# Design review: a minibinder for an OmpR/PhoB-type DNA-binding domain containing protein

The target is an OmpR/PhoB-type DNA-binding domain containing protein, or possibly one domain of it.

Target sequence: MNSLEKLGLEVCAYTLLGSRTQAASLMALLNANGRIVGWETVAQAKAWKMETVTDVPQNAAKVRVCLLRESMADVGIGGLIQTHEGIGYSLPEPGRTSVIERLMEELS

Starting binder sequence: NLKEKLSKADKAYLIKVANKAKETAARFRAEAEELIKKGEDPKKIKKLRERIKVNKEIVKDLYEMVN

The two are predicted to dock like this:
């Protein structure tokens, strides 16, 4: 997927979730292709046209993912993010595909 | 941090994305108006209004990128 296609999906995540920070964390999980994303990376995920925050409290990732889970559930793609305690989070298959399909619906 | 020089095709794609974001905001606005008419669910109305605000900001940012 090229960089413009990724931006298109990211914009769909922003519009659907109503939060640039939640969308940025979701895109970090999607781009990891099912791998675990460290909690620091989730908490520091850079949204398009947003400054990266480098002094992130340890619990910031928990708060972001909690809110992200709620927003995803509101639009029918809840319950897909896995917690790996002490390490980070993942969005494994088939959930990853379900999220991409939901975002692609917004482009169609 | 995207390319400062965009092709015609790149600009057309970004305009398509912006137009889809506008359609999404319109759906959220229509949904919020229905809830308001019914006098229902003020928390959901607030969430929909926040989504509409983010959509407007993103549409503005996309138009700035292509202009």
């Amino acid at each position: 997927m090229n960089s413009l296609e990724k931006l298109g999906l990211e914009v769909c995540a922003y519009t659907l979730l109503g939060s640039r920070t939640q969308a940025a964390s979701l895109m970090a999980l999607l781009n990891a292709n099912g791998r675990i994303v460290g909690w620091e990376t989730v908490a520091q995920a850079k949204a398009w046209k947003m400054e990266t925050v480098t002094d992130v409290p340890q619990n910031a990732a928990k708060v972001r993912v909690c809110l992200l889970r709620e927003s995803m559930a509101d639009v029918g793609i809840g319950g897909l993010i896995q917690t790996h305690e002490g390490i980070g989070y993942s969005l494994p298959e088939p959930g990853r595909t379900s999220v991409i399909e939901r975002l692609m619906e917004e482009l169609s | 941090n995207l390319k400062e020089k965009l092709s015609k095709a790149d600009k057309a794609y970004l305009i398509k994305v912006a137009n889809k974001a506008k359609e999404t905001a319109a759906r959220f606005r229509a949904e919020a108006e229905e809830l308001i008419k019914k006098g229902e669910d003020p928390k959901k109305i607030k969430k929909l209004r926040e989504r509409i605000k983010v959509n407007k900001e993103i549409v503005k940012d996309l138009y700035e990128m292509v202009n």

Every structure and outcome here reflects a computed view of the interface, and none is a laboratory measurement.

## The aromatic residues of helix 1

In round 1, the Y13T variant's predicted affinity for the target is lower than that of the starting design, which remains the parent sequence. Y13, on binder helix 1, lies against target L4 and G8, whereas the threonine variant cannot be placed reliably on the target. A short, branched side chain probably cannot cover the surface that the ring reaches.

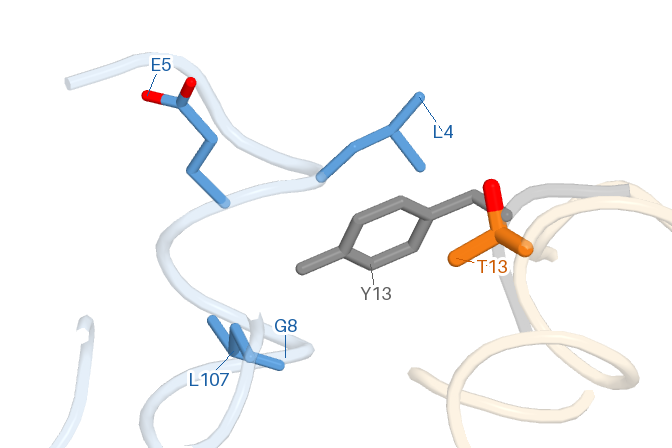
Y13T is shown with target L4, E5, G8 and L107, with the old side chain in gray, the new one in orange and target residues in blue. Here and below, any dashes link polar atoms that lie close in one sampled model; the description keeps to bonds found in a majority of the models.

Following F28N/L62M in round 2, predicted binding is reduced, and both edits are dropped. In the parent sequence, F28 on helix 1 meets target L16, and L62 on helix 2 meets target V11 and W48. The variant's position is uncertain. Putting a polar amide beside a leucine may be costly, but the more flexible methionine could also contribute.

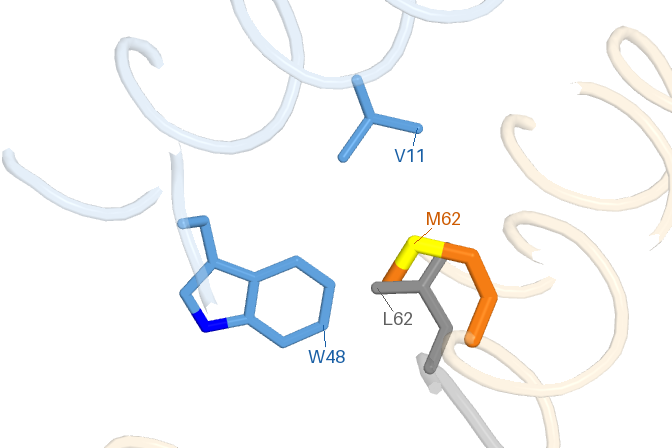
L62M is shown beside target V11 and W48.

When introduced in round 3, F28R/K47E impairs modelled binding and is set aside. Binder F28 again gives up the ring that covers target L16, while K47 on helix 2, which forms a salt bridge with target D74, reverses its charge. No dependable arrangement emerges, and both lost nonpolar contact and repulsion between acids are plausible causes.

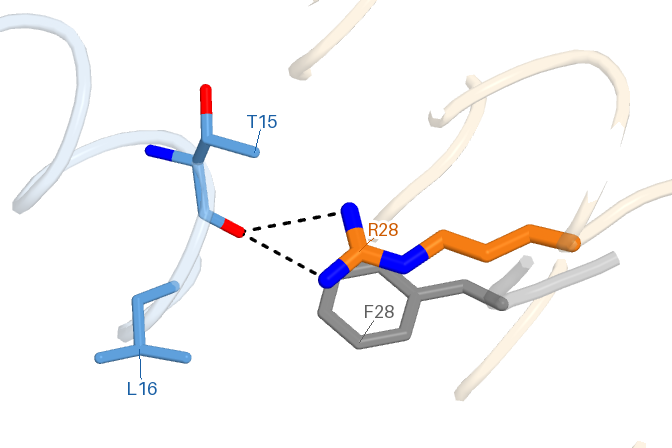
F28R is shown with target T15 and L16.

## The charged residues of helix 2

Round 4 modifies the binder through E57Q/D61E, and its predicted affinity holds roughly steady. Binder position 57 only grazes target R20, as acid or amide. At position 61, glutamate preserves the salt bridge to target R20 and the contact with K49, though it no longer rests on W48. The longer acid appears tolerable, but the parent sequence stays as it is.

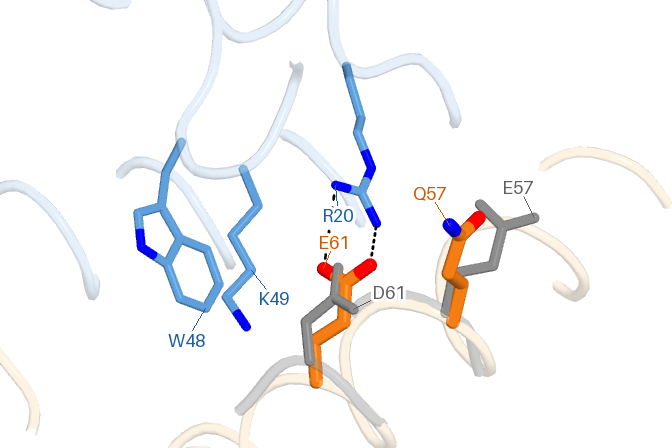
D61E and E57Q are shown with target R20, W48 and K49.

The K16Y/R51E variant of round 5 has lower computed affinity than the parent sequence and is not kept. Binder K16, on helix 1, only brushes target L107. R51, on helix 2, does much more: it hydrogen-bonds to the backbone of target L16, lies over G18 and pairs with D74. The variant has no clear placement. Glutamate cannot replace arginine as a donor or a positive charge, which makes R51E a reasonable suspect, although it is not tested alone.

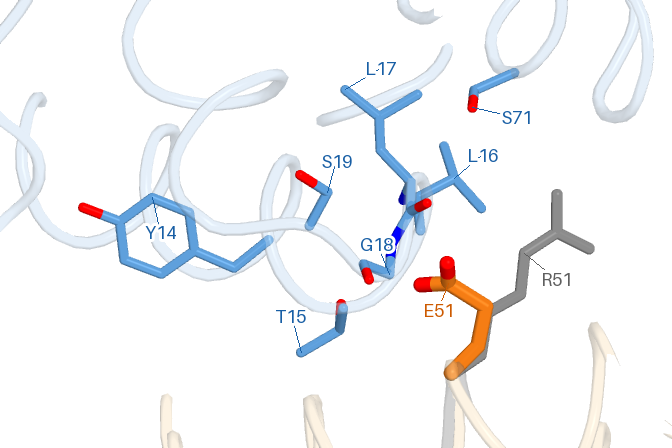
R51E is shown with the variant laid onto the earlier design's pose, near target Y14, T15, L16 and G18.

## The surface around target L4, V11 and Y14

Following D10Y/R27K/I58T in round 6, predicted binding is greatly reduced, and the parent sequence stands. Beforehand, binder D10 touches target L4, binder R27 forms a salt bridge with target E106, and binder I58 sits on target V11 and Y14. Afterwards the contacts cannot be read with confidence. Extra bulk at 10, a shorter base at 27 and a hydroxyl facing nonpolar surface at 58 could each play a part.

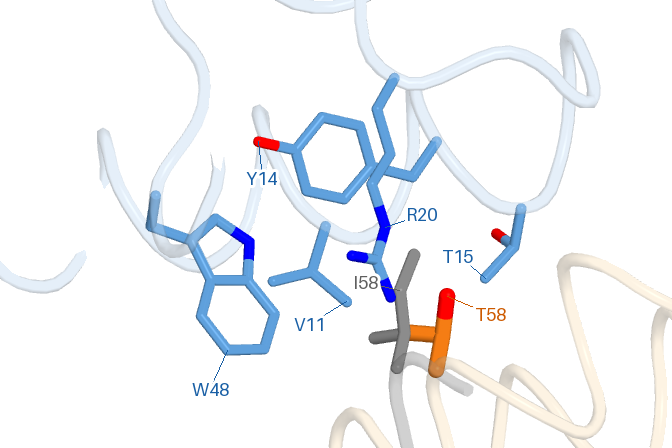
I58T is shown among target V11, Y14, T15, R20 and W48.

Introduced in round 7, Y13F/M65K weakens expected binding and is discarded. Phenylalanine retains the ring that meets target L4 and G8 but lacks the hydroxyl, while lysine puts a charge where binder M65, late in helix 2, contacts target L7 and W48. That hydrophobic patch seems a poor home for lysine, but the variant docks uncertainly and the two effects cannot be separated.

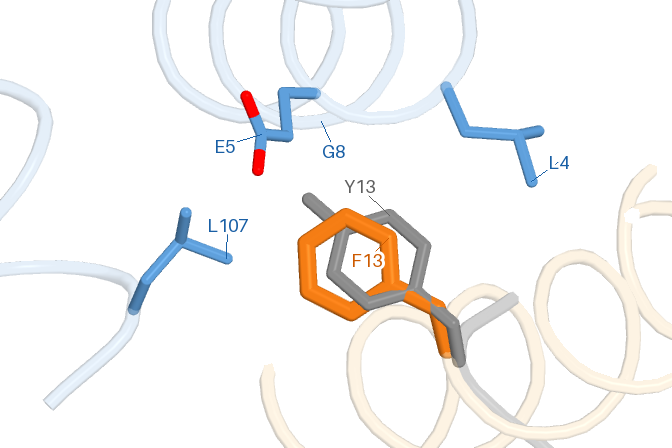
Y13F is shown with the variant overlaid on the earlier design's pose, beside target L4, E5, G8 and L107.

In round 8 the binder takes E57Q/I58A, and its computed affinity stays about level, so neither edit is adopted. The faint contact of binder position 57 shifts from target R20 to Y14. Alanine at 58 still touches target Y14 but loses V11, suggesting that isoleucine's extra bulk contributes little in this setting.

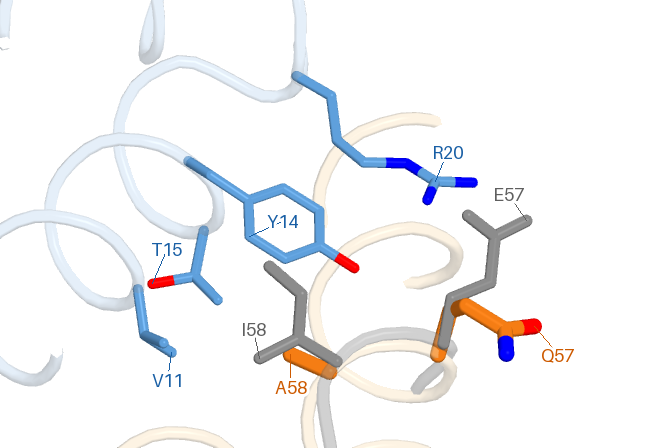
I58A and E57Q are shown with target V11, Y14, T15 and R20.

Compared with the parent sequence, round 9's D10E/K16F/E57D variant has higher predicted affinity. Binder E10 meets target L4 as aspartate did, and D57 remains at the fringe of target R20. The clearest difference is at binder position 16, where phenylalanine settles against target L107, which lysine hardly reached. This nonpolar contact may explain the gain, though it is not isolated. All three edits enter the parent sequence.

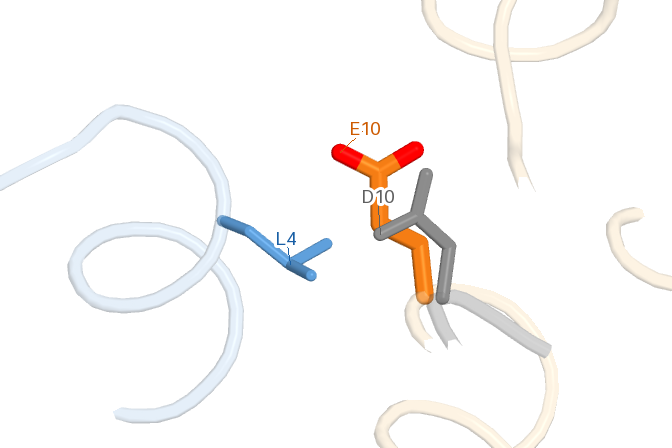
D10E is shown next to target L4.

After K47A/I58M in round 10, modelled binding is reduced, and the pair is not retained. Binder I58 contacts target V11, Y14 and R20; methionine trades R20 for W48, and binder T24 gains contact with target T15. Alanine at 47, however, loses the salt bridge to target D74 and finds no lasting partner. That loss may outweigh the new packing.

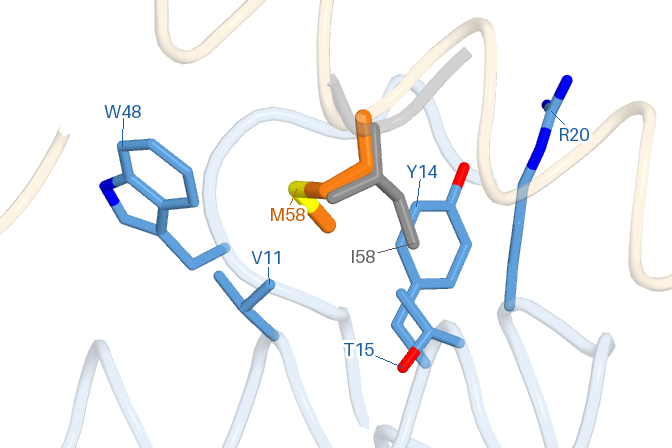
I58M is shown with target V11, Y14, T15, R20 and W48.

When introduced in round 11, N55L/I58M greatly improves predicted binding, and both edits are carried forward. On binder helix 2, position 55 moves from target T15 to Y14 as it becomes leucine, and M58 again spans target V11, Y14 and W48. Binder R51 gains contact with target Y14, binder V54 reaches target R20, and binder D61 hydrogen-bonds to target W48.

Helix 1 gives something up: Y13 leaves target G8, and T24 and R27 lose their polar links to target E106. A fuller hydrophobic surface around target Y14 seems to more than compensate. Since I58M also appears in round 10, it does not guarantee a gain, and the credit belongs to the pair.

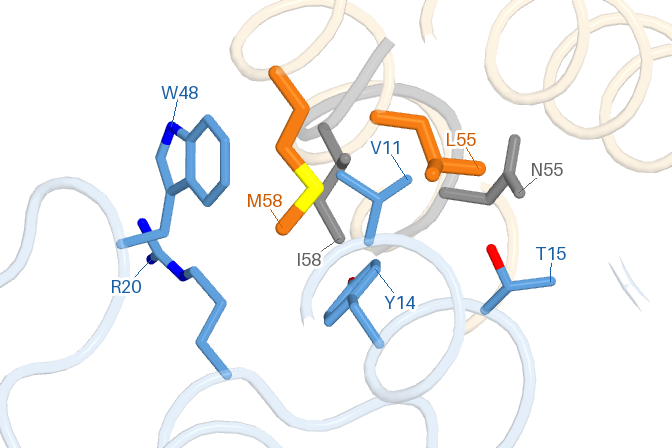
I58M and N55L are shown with target V11, Y14, T15, R20 and W48.

Round 12 alters the binder through F16L/V54F, and its expected affinity falls sharply, leaving the parent sequence unchanged. Binder F16 had rested on target L107 and binder V54 on target Y14 and R20, but the variant has no trustworthy placement. A phenyl ring may be too large for the space valine occupies, and leucine may cover L107 less well.

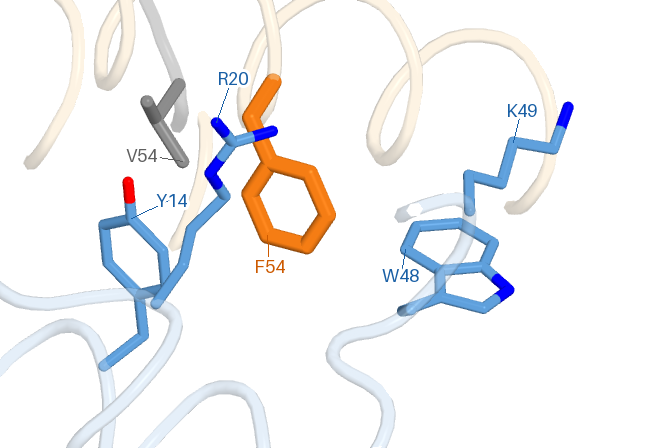
V54F is shown near target Y14, R20, W48 and K49.

The E10V/F16Y/M58Y variant in round 13 has far lower predicted affinity than the parent sequence and is dropped. The edits affect the binder's contacts with target L4, with L107, and with the V11, Y14 and W48 patch, respectively, and no reliable new contacts emerge. A rigid tyrosine might fit poorly where methionine can bend, although the helix 1 edits may share the blame.

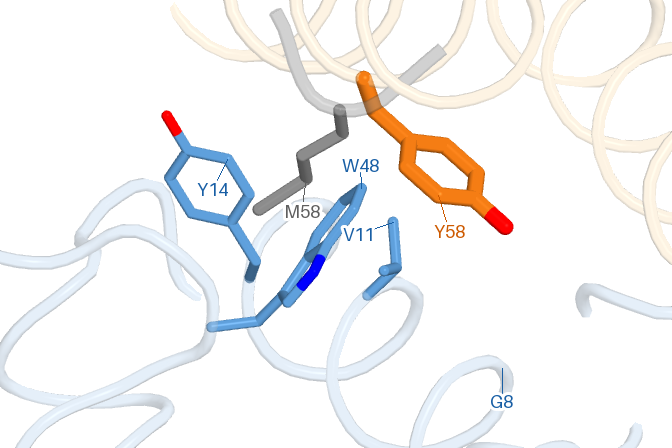
M58Y is shown with target G8, V11, Y14 and W48.

## The N-terminal loop and the face toward target E106 and L107

Following K3F in round 14, computed binding is greatly reduced, so lysine stays. K3, in the binder's N-terminal loop, has no persistent target partner, while phenylalanine lies against target S3 and L4. Binder R27 regains its salt bridge with target E106 and binder D61 touches target K49, but binder R51 leaves target Y14. These contacts do not explain so large a drop, and they show that added contact need not improve a prediction.

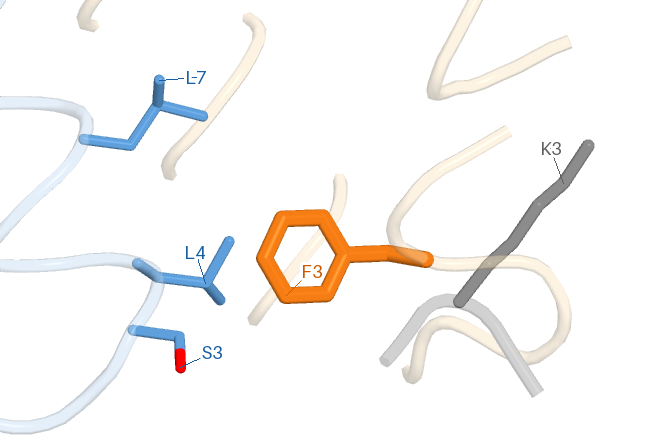
K3F is shown beside target S3, L4 and L7.

Introduced in round 15, F16H/D57E improves modelled binding and joins the parent sequence. Histidine at binder position 16 keeps a ring against target L107 and adds a hydrogen bond to its backbone, which phenylalanine's side chain cannot make. Binder V17 also gains contact with L107. Position 57 returns to glutamate and goes from having no steady partner to skimming target R20. The hydrogen bond is an appealing explanation, but the two edits are not tested separately.

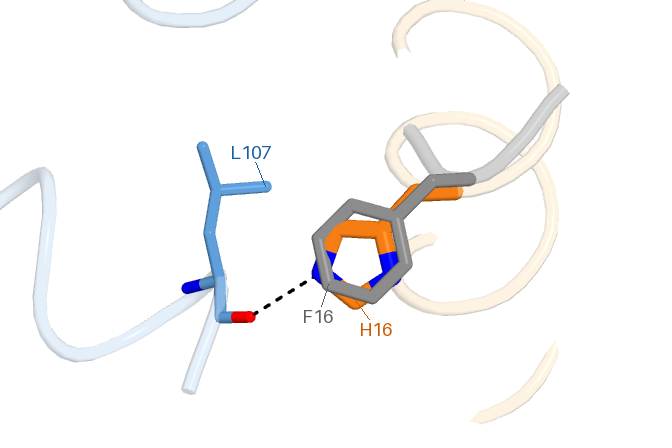
F16H is shown with target L107.

In round 16 the binder receives Y13W/K20L/M58R, and its predicted affinity falls steeply; none of the edits is kept. In the parent sequence, Y13 covers target L4, E5 and G8, while K20 lies along target L107 and hydrogen-bonds to the S108 backbone. The variant's arrangement is unresolved. Tryptophan may crowd its site, leucine cannot supply lysine's hydrogen bond, and arginine brings charge to methionine's place on target V11, Y14 and W48.

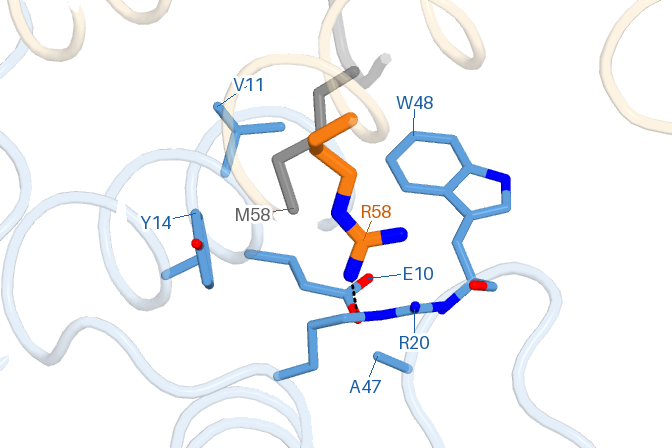
M58R is shown among target E10, V11, Y14, R20, A47 and W48.

In round 17, the T24S variant's expected affinity is higher than that of the parent sequence, and the edit is adopted. Threonine on helix 1 presses against target T15, whereas serine only brushes T15 and E106. Binder F28 and L55 now contact T15, and binder R51 hydrogen-bonds to its backbone, although binder D61 loses its hydrogen bond to target W48. Removing a methyl group may let these neighbours settle around T15.

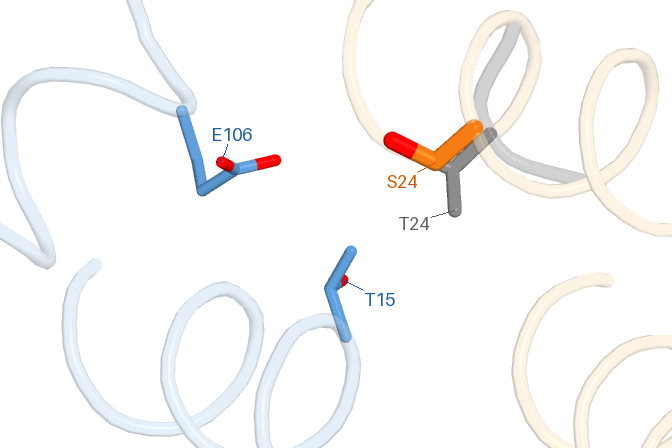
T24S is shown with target T15 and E106.

## The interface as a whole

The best design is the round 17 variant, which differs from the start by D10E/K16H/T24S/N55L/I58M. It is predicted to bind far better than the starting design, and its interface is modelled with confidence.

Final binder sequence: NLKEKLSKAEKAYLIHVANKAKESAARFRAEAEELIKKGEDPKKIKKLRERIKVLKEMVKDLYEMVN

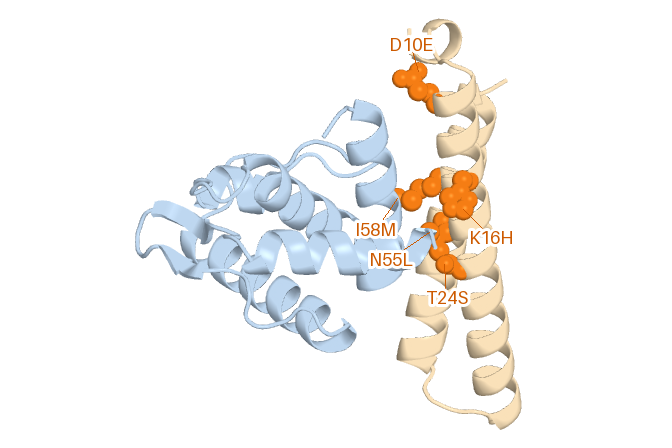
The whole final complex is shown with the target in pale blue, the binder in pale orange and the side chains that differ from the start as orange spheres.

On binder helix 2, the predictions favor aliphatic or flexible hydrophobic side chains around target Y14: valine at 54, leucine at 55 and methionine at 58, which also reaches target V11 and W48. Beside them, binder R51 donates a hydrogen bond to the target backbone, and an acid at 61 pairs with a target base, K49 in the final model. Binder L62 and M65 cover target L7.

On helix 1, they favor tyrosine at 13 over target L4, E5 and G8, with binder E10 and L14 also on L4 and binder V17 against target G8, V11 and L107. The target's C-terminal end suits side chains that both pack and hydrogen-bond to backbone, as binder H16 and K20 do. Serine is preferred to threonine at 24, while binder R27 pairs with target E106 and binder F28 rests on target T15.

The predictions argue most directly against threonine at binder position 13 and phenylalanine at 3, each tested alone. Combined edits suggest, less firmly, avoiding large rings at 54 and 58, polar or charged residues at 28, 58 and 65, and loss of the positive charges at 47 and 51.